# Mutating a nanobody against ribonuclease VapC

The starting design was a 126-residue nanobody (VHH), modelled against ribonuclease VapC from Thermodesulfobacteriota with all three CDR loops in contact. Every structure and outcome here was computed, and none was measured in an assay.

Target sequence: MNVLIDTSAWIDFFRNTDGAAGDLVADLIRLDRAYLTGPVMAELLHGVRSKREATQLHSVFATIPVLEISQKDWIATGNTLHTLRKKGLTIPLTDVLIASVAIANNMPILTLDKHFRHLSAECIQIP

Starting nanobody: QVQLVESGGGLVQAGDSLRLSCAASGRTLSLIVMAWFRQAPGKEREFVAAISQLDDKTYYADSVRGRFTISKDNAKNTVNLRMNSLKSEDTAIYYCAATERYSKTKYYLPEAYQYWGQGTQVTVSS

Numbering runs sequentially along each chain and follows no antibody scheme. CDR1 gathered around target E122, CDR2 lay against target M1, L24 and L31, and CDR3 made backbone hydrogen bonds with target Q125, near the C terminus. Each variant added nanobody mutations to the baseline, the best design up to that point.

## S103E and T105N

Neither S103 nor T105, both in CDR3, had a steady target contact. All told, the S103E/T105N variant was predicted to bind more strongly, and it became the baseline. Nanobody E103 and R101 now rested against target P127, while N105 stayed free. The longer side chain at 103 may have extended the interface, though the mutations were not tested separately.

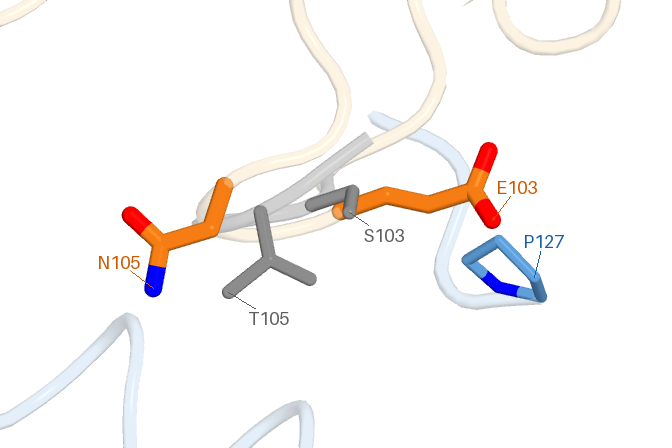
S103E and T105N with target P127, showing old side chains in gray, new ones in orange and target residues in blue. The close-ups each come from a single predicted structure, whose polar contacts are dashed; the text counts only contacts that most of the models share.

## L29K and S30Y

In CDR1, L29 touched target N106 and E122, S30 touched target E122 and C123, and both backbones hydrogen-bonded to E122. Once L29K and S30Y were made, the predicted interaction was severely undermined, and the baseline stood. No reliable pose emerged, so an unwelcome charge or crowding by the ring could only be suspected.

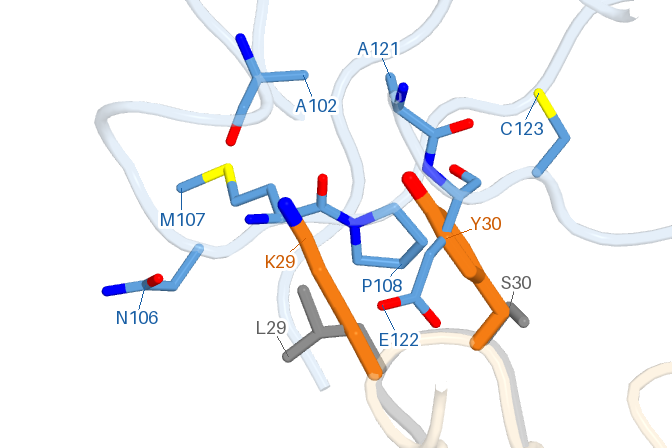
L29K and S30Y overlaid on the baseline pose, with target N106, P108, E122 and C123.

## D56S and Y102F

D56 in CDR2 only grazed target R33. Y102 in CDR3 lay against target L24 and I126, hydrogen-bonded to target D27, and paired backbones with target Q125. When D56S and Y102F were introduced, predicted binding was greatly weakened. The variant could not be placed with confidence and was dropped. Phenylalanine keeps the ring but lacks the hydroxyl, suggesting that the bond to D27 mattered, although D56S could have contributed.

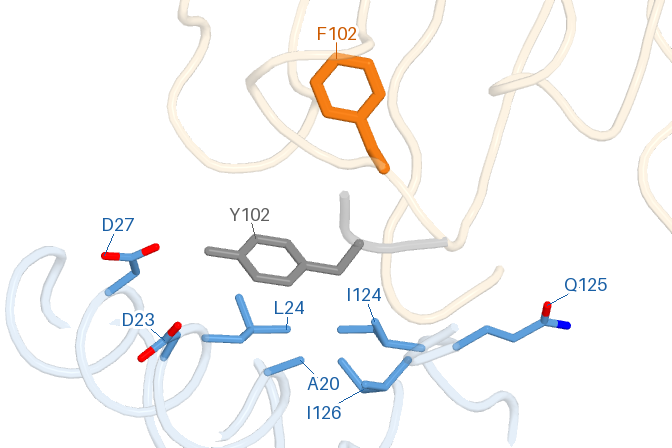
Y102F overlaid on the baseline pose, with target L24, D27, Q125 and I126.

## R27L and Y102I

Nanobody R27 hydrogen-bonded to the backbone of target S120 and A121 and leaned on target E122, while Y102 bridged target L24, D27 and I126. All told, the R27L/Y102I variant was predicted to bind far more weakly and was set aside. Its pose was uncertain, but neither aliphatic side chain can form hydrogen bonds, so both loops may have lost an anchor.

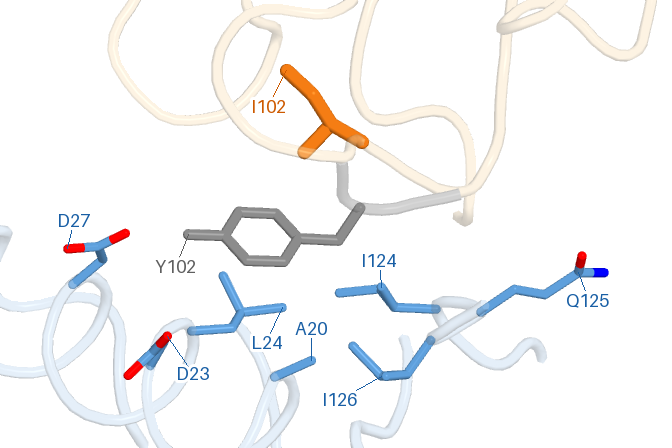
Y102I superimposed on the baseline pose, with target L24, D27 and I126.

## I32F and Y102I

I32 in CDR1 touched target I124, and Y102 in CDR3 sat between the target's helix and its C-terminal stretch. Once I32F and Y102I were made, the modelled interaction was sharply undermined, with no dependable pose, and neither was kept. Removal of the tyrosine was again a likely cause, perhaps compounded by the bulk of phenylalanine beside target I124.

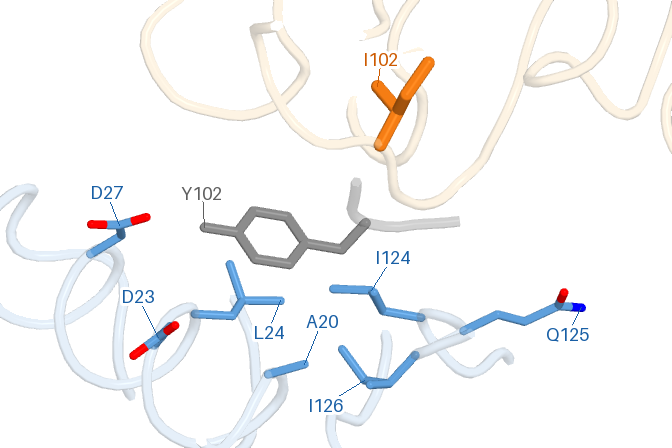
Y102I placed on the baseline pose, with target L24, D27, I124 and I126.

## D56H, Y102N and K104Y

Nanobody D56 brushed target R33, while Y102 and K104 both engaged target D27, through a hydrogen bond and a salt bridge respectively. When D56H, Y102N and K104Y were introduced, computed binding was much weakened, and the baseline was retained. The pose was unresolved. Replacing both partners of target D27, along with the ring that covered target L24, offered a plausible explanation.

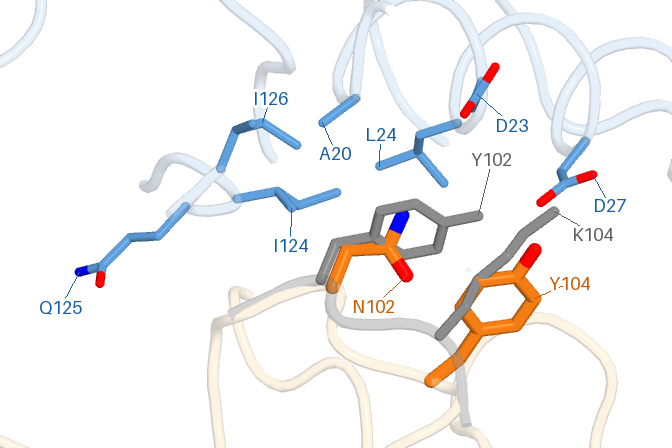
Y102N and K104Y overlaid on the baseline pose, with target D23, L24, D27 and I126.

## L54R, Y102F and K104Q

L54 in CDR2 nestled against target M1 and L24, with its backbone bonded to target R33. Nanobody Y102 and K104 held target D27. All told, the L54R/Y102F/K104Q variant was expected to bind far more weakly and was discarded. Without a trustworthy pose, the reasons were conjectural: arginine brought charge to a hydrophobic patch, and CDR3 lost the hydroxyl and positive charge that suited target D27.

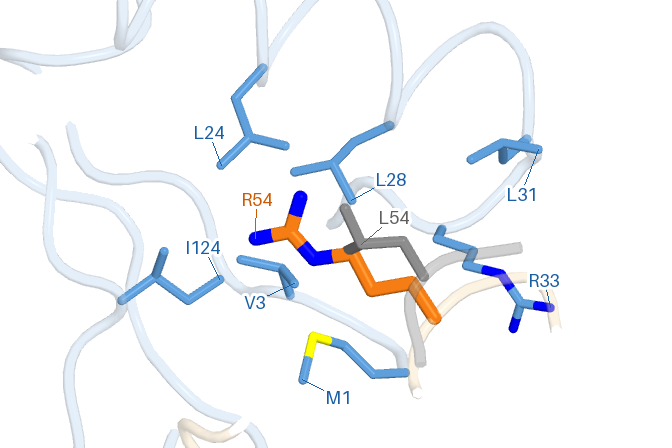
L54R overlaid on the baseline pose, with target M1, L24, L28, L31 and R33.

## E100S and E103Y

In CDR3, E100 lay against target Q125 and made both a backbone pairing and a further hydrogen bond with it. E103 touched target P127. Once E100S and E103Y were made, the predicted interaction was strengthened, and this variant became the baseline.

Nanobody S100 kept both hydrogen bonds without the packing, Y103 still met target P127, and S30 gained a hydrogen bond to target E122. Serine apparently sufficed beside target Q125. Shedding negative charge may also have helped, but neither mutation could be credited alone.

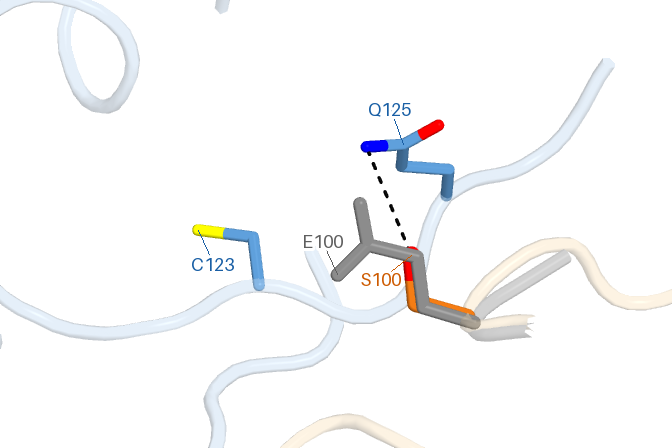
E100S with target C123 and Q125.

## S30Y and R101Y

Nanobody S30 touched target E122 and bonded to it through backbone and side chain, while R101 lay along target Q125 and P127. When S30Y and R101Y were introduced, predicted binding was greatly weakened, and the baseline stayed.

Y30 reached target E122, C123 and I124 but kept only the backbone hydrogen bond, and Y101 retained the arginine's packing partners. Nanobody L54 gained a backbone bond to target R33, whereas S100 and Q114 each lost a hydrogen bond to target Q125. The added packing seemingly could not repay the lost polar contacts.

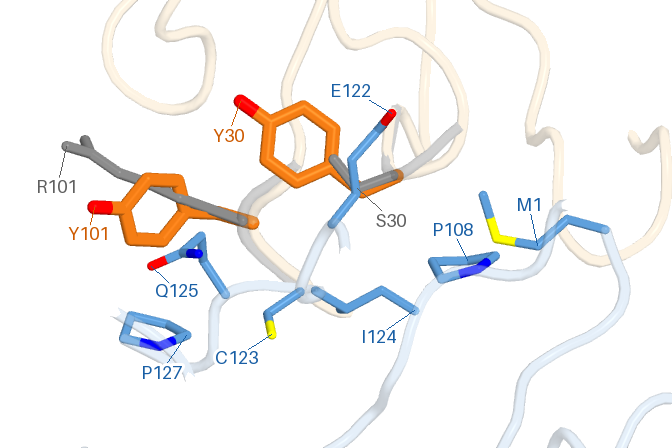
S30Y and R101Y with target E122, C123, I124, Q125 and P127.

## I32V and S100N

Nanobody I32 touched target M1 and I124, and S100 hydrogen-bonded to target Q125. All told, the I32V/S100N variant was predicted to bind about as well as the baseline and was not adopted.

V32 kept both partners, and N100 retained the backbone pairing with target Q125 but traded the other bond for packing. Nanobody L54 gained a backbone bond to target R33, R101 left target P127, and Q114 lost its bond to target Q125. These changes may have roughly cancelled.

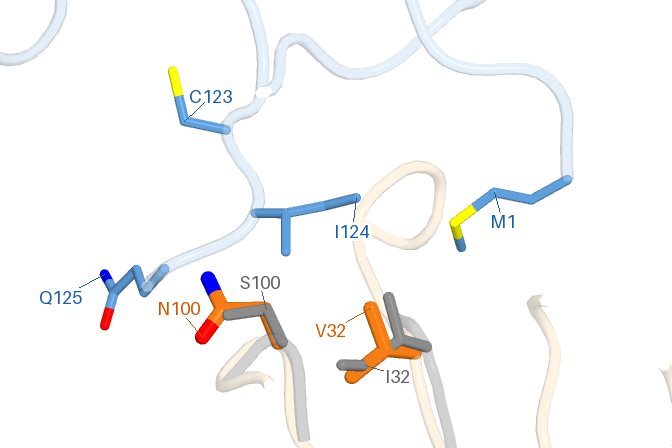
S100N and I32V with target M1, C123, I124 and Q125.

## D56G, S100N and Y103E

Nanobody D56 had no lasting contact, S100 bonded to target Q125, and Y103 rested on target P127. Once D56G, S100N and Y103E were made, the modelled interaction was preserved at about its previous level, so the baseline remained. G56 stayed free and E103 still touched target P127. N100 lay against target Q125 and added a bond to the backbone of target C123, a gain possibly offset by nanobody Q114 losing its bond to Q125.

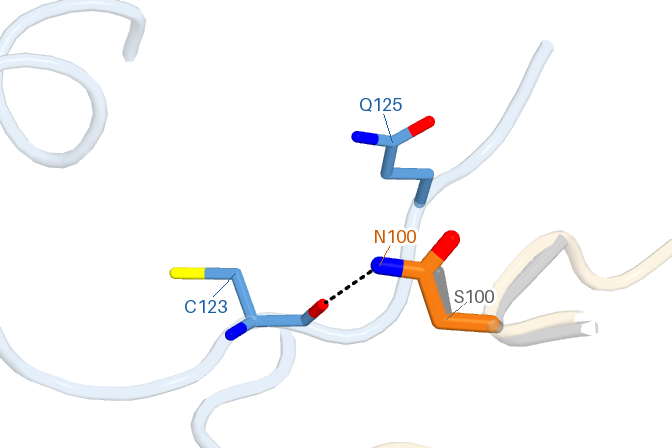
S100N with target C123 and Q125.

## L54G and S100N

Nanobody L54 covered target M1 and L24, and S100 engaged target Q125. When L54G and S100N were introduced, computed binding was drastically weakened. No convincing pose was found, and the variant was dropped. Since S100N had been tolerated in other combinations, loss of the leucine's hydrophobic packing was the likelier cause.

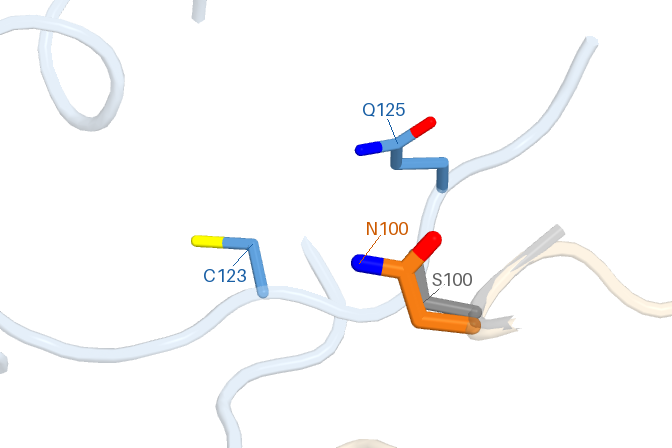
S100N overlaid on the baseline pose, with target C123 and Q125.

## R27P and L31Y

In CDR1, R27 held the backbone of target S120 and A121 and touched target E122, while nanobody L31 scarcely reached target M1. All told, the R27P/L31Y variant was predicted to bind far more weakly and was not kept.

Neither new residue made a steady contact, and the pose shifted. Nanobody T28 and L29 lost their backbone bonds to target E122, L29 moved from target N106 to M1 and P108, and L54 gained a backbone bond to target R33. Proline may have both removed an anchor and distorted the loop, although L31Y could have shared the blame.

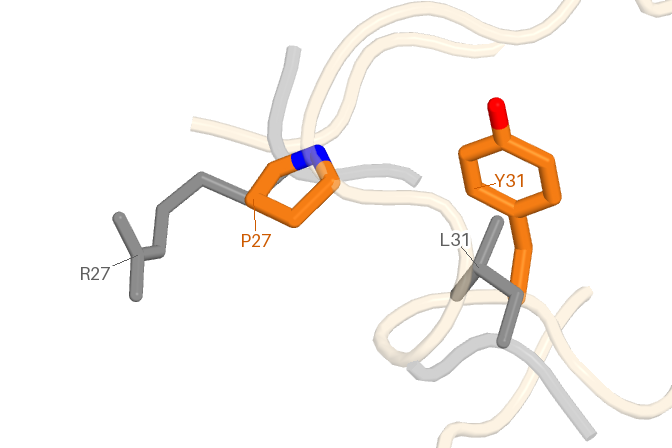
R27P and L31Y, with the baseline nanobody overlaid on the variant's pose and no target residue near enough to draw.

## Q53G and S100N

Q53 in CDR2 paired backbones with target M1, and S100 in CDR3 bonded to target Q125. Once Q53G and S100N were made, the predicted interaction was essentially preserved, and the baseline was unchanged. G53 kept the backbone bond, suggesting that the glutamine side chain was dispensable. N100 again reached the backbone of target C123, while nanobody Q114 again lost its bond to target Q125.

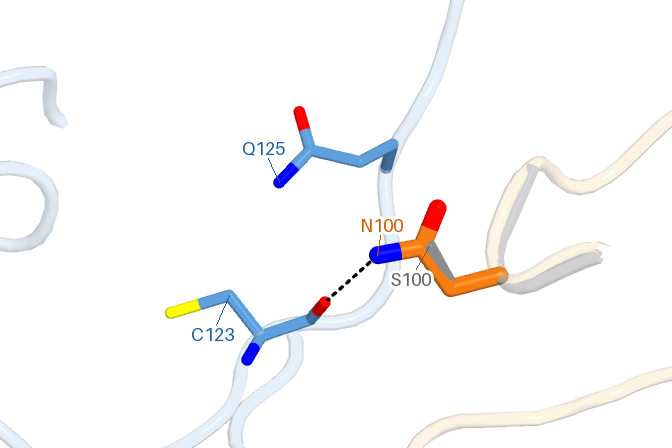
S100N beside target C123 and Q125.

## I32V, Q53G and Y103E

Nanobody I32 touched target M1 and I124, Q53 paired backbones with target M1, and Y103 lay on target P127. When I32V, Q53G and Y103E were introduced, predicted binding was improved, and all three were carried forward.

Each position kept its contacts, and nanobody K104 regained the salt bridge to target D27 seen in an earlier baseline, which may explain the gain. Each mutation had previously appeared in a neutral variant containing S100N, so either asparagine had masked a benefit or the combination mattered.

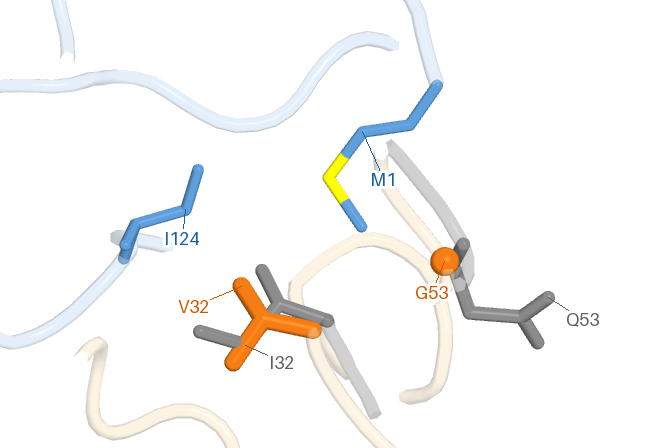
I32V and Q53G with target M1 and I124.

## The design with I32V, Q53G, E100S, S103E and T105N

That variant was the best overall. It was predicted to bind far better than the starting design, and its interface was modelled with confidence.

Final nanobody: QVQLVESGGGLVQAGDSLRLSCAASGRTLSLVVMAWFRQAPGKEREFVAAISGLDDKTYYADSVRGRFTISKDNAKNTVNLRMNSLKSEDTAIYYCAATSRYEKNKYYLPEAYQYWGQGTQVTVSS

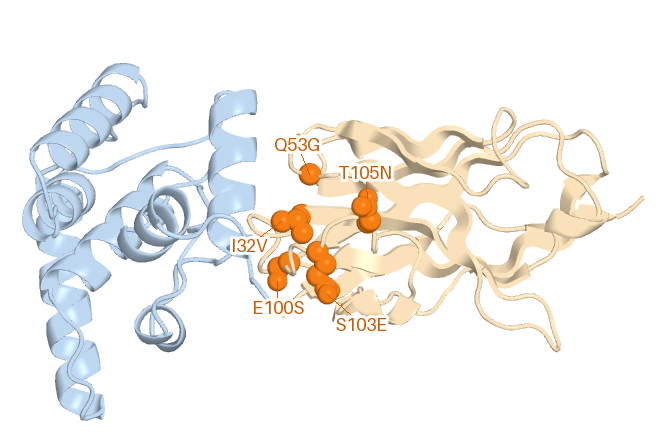
The whole final complex, with the target in pale blue, the nanobody in pale orange and side chains that differ from the start as orange spheres.

## What this target wants from a binder

The predictions favored hydrogen bonds along target S120 to Q125, together with hydrophobic cover over target M1, L24, I124 and I126. In CDR1, that meant arginine at 27 to reach the target backbone, leucine at 29, and a small serine at 30 beside target E122. In CDR2, it meant a hydrophobic leucine at 54. In CDR3, tyrosine at 102 supplied both a ring for packing and a hydroxyl for target D27, supported by lysine at 104, while R101 and Q114 engaged target Q125.

Other nanobody positions were more permissive, accepting valine or isoleucine at 32, glycine or glutamine at 53, serine or asparagine at 100, and glutamate or tyrosine at 103. The best design used the first of each pair.

The predictions disfavored every variant that replaced nanobody R27, L54 or Y102, or put tyrosine at 30. Because mutations always came in groups, these preferences remained inferences from recurring patterns.